# Mutating a helical minibinder against a VRR-NUC domain-containing protein

Target, a VRR-NUC domain-containing protein: MRKESVEQEIVISWCNIQSCAYKELELIHHVPNGGKRNRLEAAALKRQGVKAGVPDLSLPVARNNFHGLYIEMKVGSNTCTDNQKEWLRRLKEEGYMCKVCYGADEAIGIIKEYLNIKERW

Starting binder, 85 residues: DEKALNEAKRLVGKAKKAVDAHEKKPGPISDATLKTFRILFDMLEVVVKYAEKLVAKGDDKFKKLAKDIRKLIAKIKPIIEEKLQ

In silico complex, binder last:
């Protein structure tokens, strides 16, 4: 089973390549939400607005009456923390599509559906 | 563009590694490996069509890339079809 970060990298790579055909995918980005750092780096990033629990990926493209798409990446049997659940709930209240995706294939499927990208095969 | 070319080269490298690994360990592929090949195929199809358009417009620096990608697609397609058929 691949790590969550590896699955996320696959999604980003897929979006970057597909942006040749679907320009909107250039807007996909990772929202920093923590990670391992020494205490001084973590404190500095927190002062700069890094927030734990923010979903991993943001696609700020309005579709189907949503203001954008947020994706929380998961692998295996991992579940959302309470902080992650609260972020998803709050973003949904603000009119965003919010999804928890297990692996890159689920995330890619959601992105295709959100943008109405037809599967080739 | 140079950015697109660099992303395409990275993609070709990933695809070559995956194909090489499959060829050294043939047999039924796992669901995880199948998902990897489907994602790679998806990306390669987009890039090759883009590269071929540039070659058709006279940009010969994409000629080798397009050929390499078509070769990889030809290797990946039967692997995917084996599971889907």
């Amino acid at each position: 089973m691949r790590k969550e970060s590896v699955e996320q990298e696959i999604v980003i790579s897929w979006c970057n390549i597909q942006s040749c055909a679907y320009k909107e995918l250039e807007l996909i980005h990772h929202v920093p939400n923590g990670g391992k750092r020494n205490r001084l780096e973590a404190a500095a990033l927190k002062r700069q607005g890094v927030k734990a629990g923010v979903p991993d990926l943001s696609l700020p493209v309005a579709r189907n009456n949503f203001h954008g798409l947020y994706i929380e990446m998961k692998v295996g049997s991992n579940t959302c923390t309470d902080n992650q659940k609260e972020w998803l709930r709050r973003l949904k209240e603000e009119g965003y599509m919010c999804k928890v995706c297990y692996g890159a294939d689920e995330a890619i499927g959601i992105i295709k559906e959100y943008l109405n990208i037809k599967e080739r095969w | 563009d140079e950015k697109a070319l660099n992303e395409a080269k990275r993609l070709v490298g990933k695809a070559k590694k995956a194909v090489d690994a499959h060829e050294k360990k043939p047999g039924p592929i796992s669901d995880a490996t199948l998902k990897t090949f489907r994602i790679l195929f998806d990306m390669l199809e987009v890039v090759v069509k883009y590269a071929e358009k540039l070659v058709a417009k006279g940009d010969d620096k994409f000629k080798k890339l397009a050929k390499d990608i078509r070769k990889l697609i030809a290797k990946i397609k039967p692997i995917i079809e084996e599971k889907l058929q």

The site centered on a target helix carrying I10, W14, I17 and C20, together with another carrying A104, D105, I108 and K112 and a tail ending in R120 and W121. The binder's second helix made most of the contacts, flanked by its first and third helices.

Structures and outcomes alike came from computation, with nothing measured in an assay. Each variant was compared with its parent, the best design up to that point, and its mutations were carried forward only if it ranked higher.

## The middle of binder helix 2

R38Q was predicted to make a worse binder. The binder's arginine had rested against target W121, whereas the glutamine variant could not be placed on the target with confidence. A long, positive side chain may suit that aromatic ring better than a shorter, neutral one, but there were no reliable new contacts to compare.

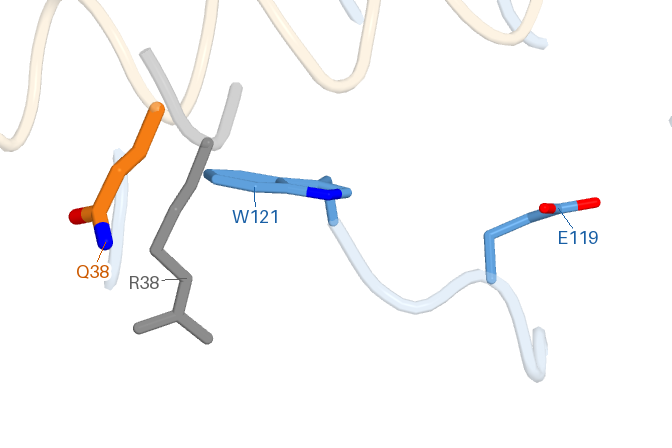
R38Q near target E119 and W121, with the old side chain in gray, the new one in orange and target residues in blue. Here and below, any dashes link polar atoms that lie close in one sampled model; some don't hold up in repeat predictions, and the text doesn't count them.

The predicted effect of D42M was weaker binding. Binder D42 had formed a salt bridge with target K112 and a backbone hydrogen bond with target Q18. Methionine has no charge to offer the lysine, a plausible cause of the decline, although the variant's binding mode was too uncertain to inspect.

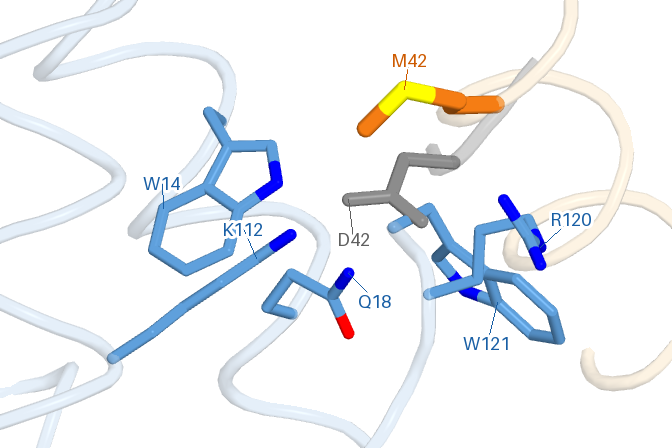
D42M with target W14, Q18, K112, R120 and W121.

Benchmarked against the parent, V47A ranked far higher for predicted binding. The valine had pressed against target I17, which alanine only grazed. Elsewhere, binder F41 gained contact with target R120, and binder T36 lost its hydrogen bond to target R2. Removing bulk may have let the helix settle more comfortably, so a contact is not necessarily a benefit. This variant became the parent.

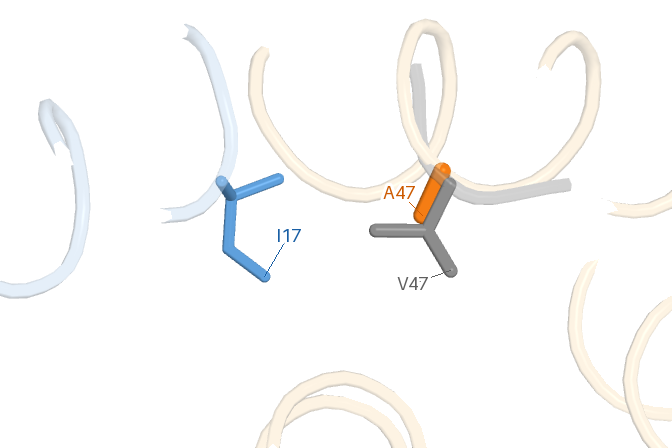
V47A beside target I17.

With R38K installed, the design was predicted to be a superior binder. In this parent, the arginine only brushed target E119 and W121, while lysine packed against W121. Lysine keeps the positive charge on a slimmer side chain, which may have fitted the ring more easily. R38K was carried forward with V47A.

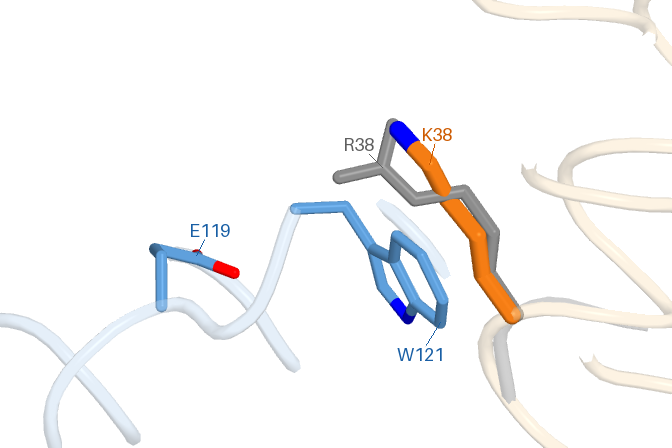
R38K with target E119 and W121.

With M43R/L84R, computed binding came out far weaker than for the parent. Binder M43 had covered target W14 and I17, and binder L84, on helix 3, had touched target W121. The binder now docked differently: its R43 lay against target W121 and hydrogen-bonded to that residue's backbone, while its R84 had no lasting partner. A charge probably suited the hydrophobic W14 and I17 surface poorly, though either mutation could have contributed.

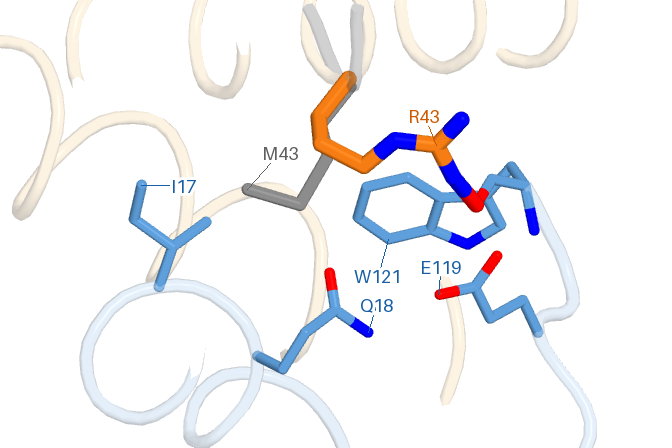
M43R with target I17, Q18, E119 and W121, the old binder laid onto the new pose.

## The patch between target I10 and I108

The E7Q/I39L change seemed to hurt predicted binding badly. On binder helix 1, E7 had hydrogen-bonded to target S13 and touched I17, whereas glutamine met target N16. Binder I39 had nestled among target I10, A104, D105 and I108, but leucine lay against target W14 instead. The salt bridge from binder K35 to target D105 also disappeared. The loss could not be assigned to one mutation.

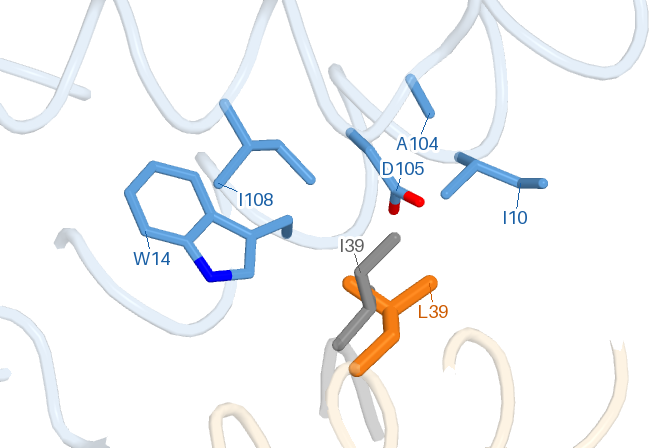
I39L with target I10, W14, A104, D105 and I108.

I39M was expected to make a much worse binder. Methionine still reached target I10 and I108 but gave up A104 and D105, and binder D42 lost its hydrogen bond to target W14. Since both side chains are hydrophobic, the difference pointed to shape: compact, beta-branched isoleucine may fill this patch better than a flexible chain.

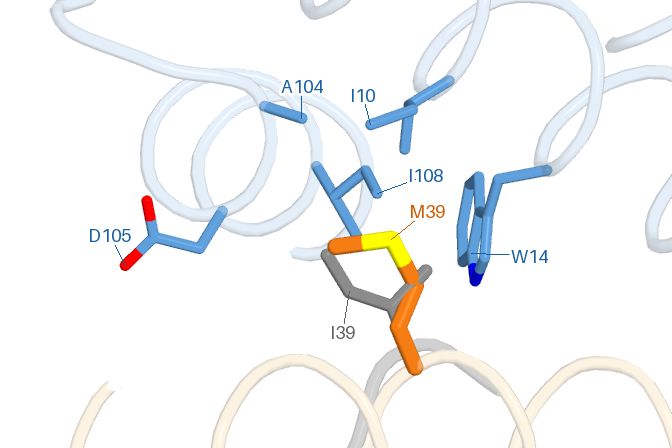
I39M with target I10, W14, A104, D105 and I108.

## The target's tail and the binder's periphery

The computed effect of L84F was weaker binding. Phenylalanine, on binder helix 3, touched target W121 just as leucine had, but binder I39 lost contact with target D105. The larger ring may have nudged the binder enough to loosen its fit elsewhere.

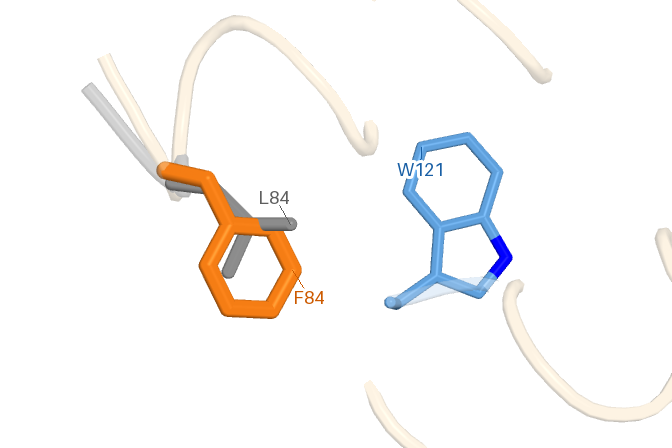
L84F beside target W121.

Set against the parent, I29V ranked about equally for predicted binding. Neither side chain at this binder loop position engaged the target consistently, so removing a carbon presumably left the interface undisturbed. The parent kept I29.

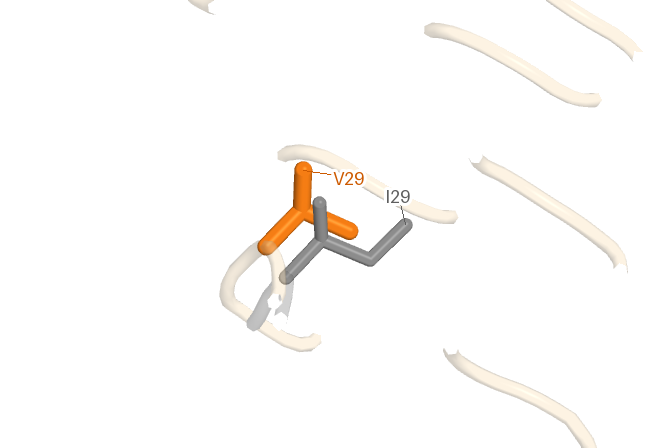
I29V, with no target residue close enough to be drawn.

With Y50E/K77E installed, the design was expected to be a superior binder. On binder helix 2, E50 retained the tyrosine's contact with target C20. On helix 3, K77 had only skimmed target W121, whereas E77 formed a salt bridge with target R120, as did binder E81. Binder F41 and E45 stopped packing against that arginine. Better charge pairing around it was a plausible explanation, although neither mutation was tested alone. Both joined the parent.

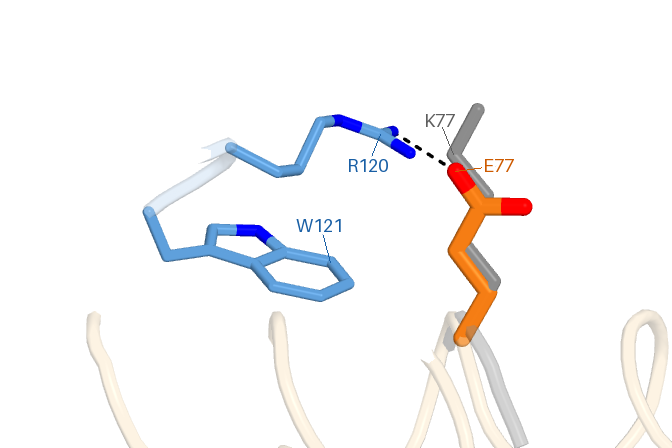
K77E with target R120 and W121.

## Around target W14 and W121

With D20A/D42E, modelled binding came out about equal to the parent's. Binder position 20, on helix 1, had no regular target partner before or after. Binder E42 preserved the aspartate's hydrogen bonds with target W14 and Q18 and its salt bridge with K112, but no longer packed on W14 and approached the negative charge of target E119. Binder E7 gained contact with target S13. Gains and losses may have cancelled, and neither mutation was kept.

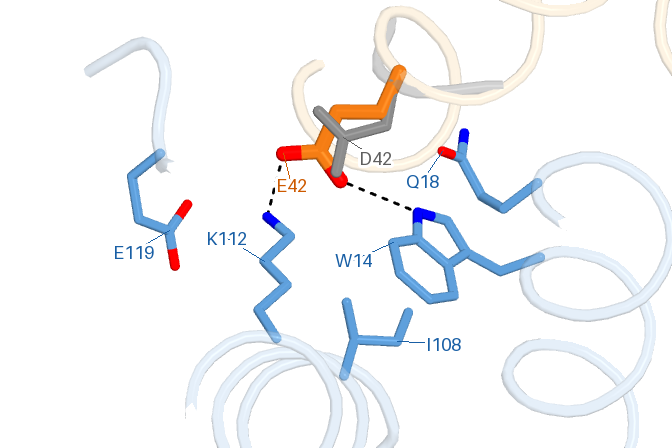
D42E with target W14, Q18, I108, K112 and E119.

The F41Q/E77D change seemed to hurt in the prediction. Binder F41 had leaned on target W121, and binder E77 had paired with target R120. Neither replacement held a stable contact, and the binder sat in a different orientation. Glutamine lacks the aromatic surface and aspartate has less reach than glutamate, so either or both may have loosened the hold on the tail.

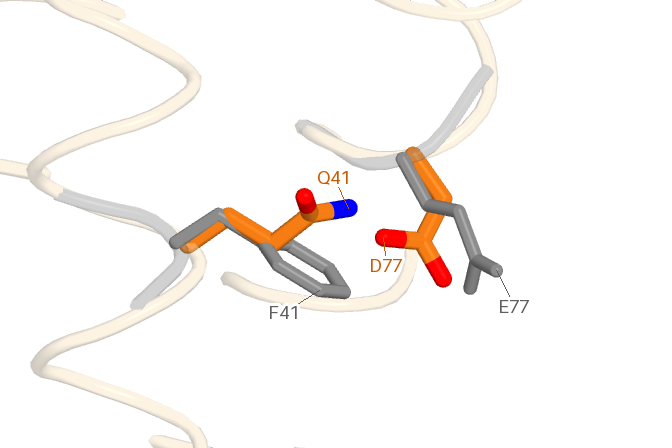
F41Q/E77D, the old binder laid onto the new pose, with no target residue close enough to be drawn.

I39L, now on its own, was predicted to make a worse binder. Leucine again traded target I10, A104, D105 and I108 for W14, while binder D42 lost both its hydrogen bond and its packing with that tryptophan. Leucine is an isomer of isoleucine, so simply moving the branch point appeared enough to vacate the patch and disturb a neighbor.

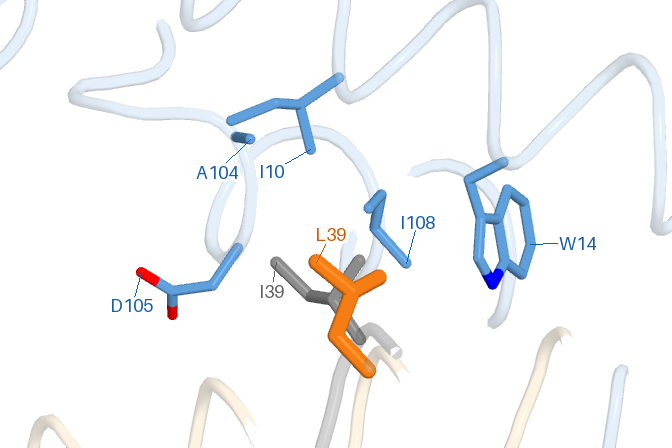
I39L among target I10, W14, A104, D105 and I108.

The expected effect of I80V was weaker binding. Valine on binder helix 3 still touched target W121, but the salt bridge between binder E81 and target R120 was lost. The smaller side chain may have supported the target's tail less well.

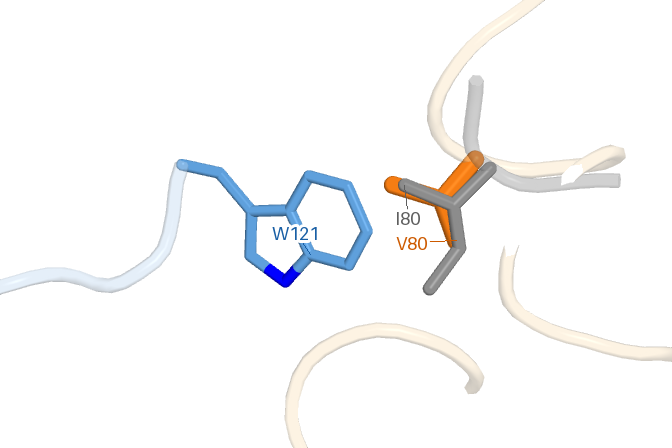
I80V beside target W121.

## Along the target helix from E9 to C20

Benchmarked against the parent, A4F ranked higher for predicted binding. Near the start of binder helix 1, alanine had scarcely reached target N16, I17 and C20. Phenylalanine lay against I17 and C20, probably covering hydrophobic surface that a methyl group left exposed. A4F was carried forward.

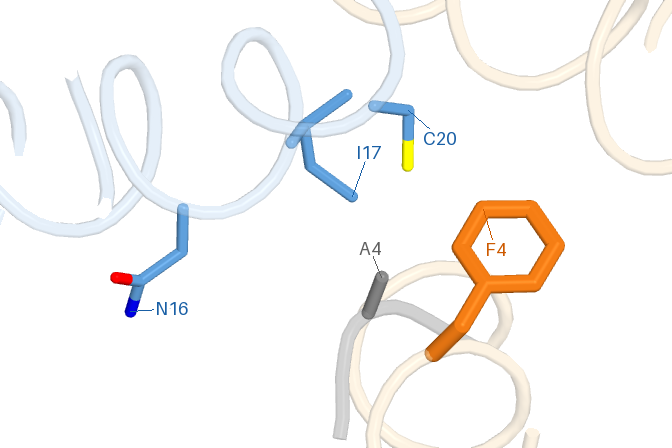
A4F with target N16, I17 and C20.

With A8G installed, the design was predicted to be an equivalent binder. Alanine and glycine, one turn further along binder helix 1, both made only glancing contact with target I17. Glycine generally favors helices less, but no clear cost emerged here. The parent kept A8.

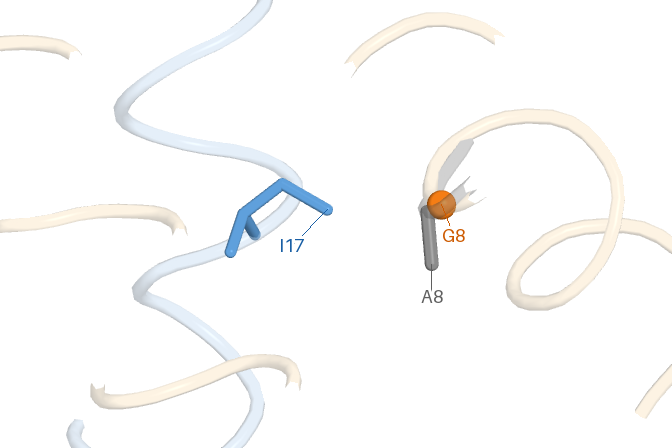
A8G beside target I17.

With E50K, computed binding came out about level with the parent, which stayed unchanged. Lysine on binder helix 2 touched target C20 as glutamate had. Tolerance of a charge reversal suggested that charge mattered little here, and indirectly favored K77E as the source of the earlier Y50E/K77E gain.

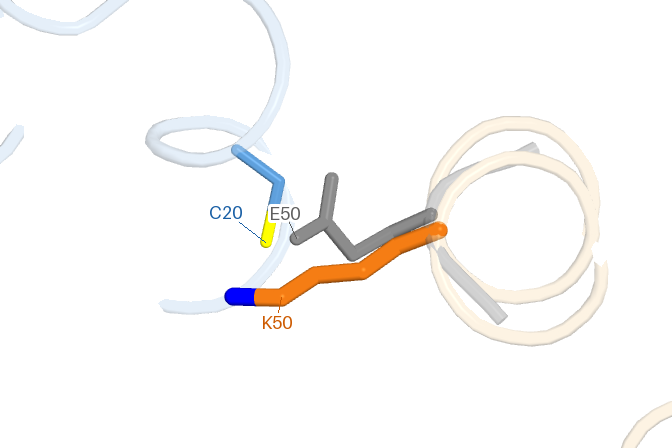
E50K beside target C20.

The E7S/R10E change seemed to do little to predicted binding and was not kept. In this parent, binder E7 only brushed target N16 and I17, and binder R10 only brushed target E9 and S13. Serine stayed in faint contact with I17, and the new glutamate found no steady partner. These helix 1 positions apparently had little to lose.

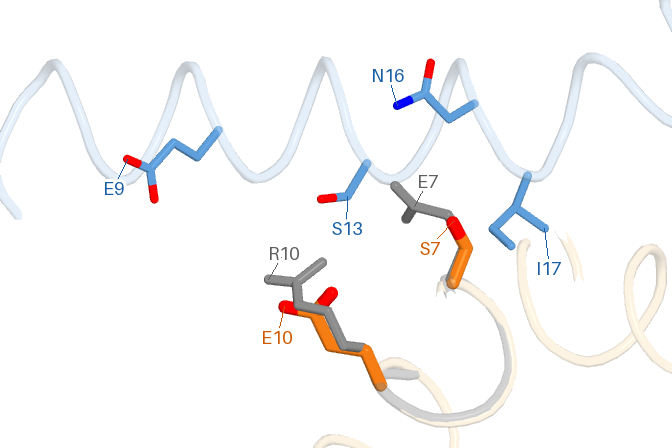
E7S/R10E with target E9, S13, N16 and I17.

## Binder helix 2 beside the target's tail

K38I was predicted to make a much worse binder. The lysine had lain against target W121, whereas isoleucine made no persistent contact and the binder shifted to another pose. As with glutamine at this position, the side chain may have lacked the reach or the positive charge to engage the ring.

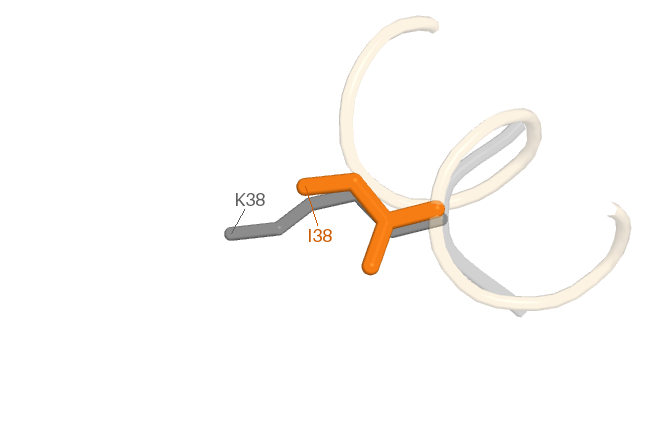
K38I, the old binder laid onto the new pose, with no target residue close enough to be drawn.

## The interface as a whole

The best design combined A4F/R38K/V47A/Y50E/K77E. It ranked far above the start for predicted binding, and its interface was modelled with confidence.

Its sequence: DEKFLNEAKRLVGKAKKAVDAHEKKPGPISDATLKTFKILFDMLEVAVKEAEKLVAKGDDKFKKLAKDIRKLIAKIEPIIEEKLQ

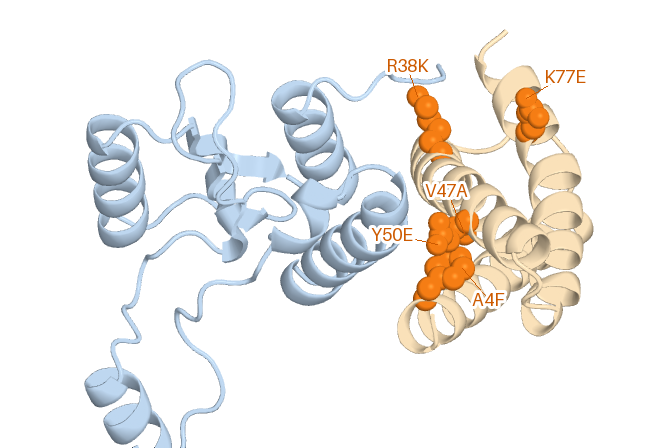
The final complex, with the target in pale blue, the binder in pale orange and side chains that differ from the start as orange spheres.

At the center, the predictions favored isoleucine at binder position 39 for the patch of target I10, A104, D105 and I108. Position 42 suited an acid, aspartate or apparently glutamate, facing target W14 and K112. Around target I17, they favored hydrophobic binder residues of the right size: a small alanine at 47 and a large phenylalanine at 4, alongside the retained M43 and V46. Binder K35 and E45 formed salt bridges with target D105 and R120, respectively, but were never varied.

At the tail, the predictions favored surrounding target W121 with binder K38, F41, I80 and L84, and offering target R120 a glutamate at binder position 77. Binder positions 7, 8, 10, 20, 29 and 50 each tolerated some change. The computed rankings argued against leucine or methionine at 39, glutamine or isoleucine at 38, losing the acid at 42, shrinking 80 and enlarging 84, as well as the pairs M43R/L84R and F41Q/E77D.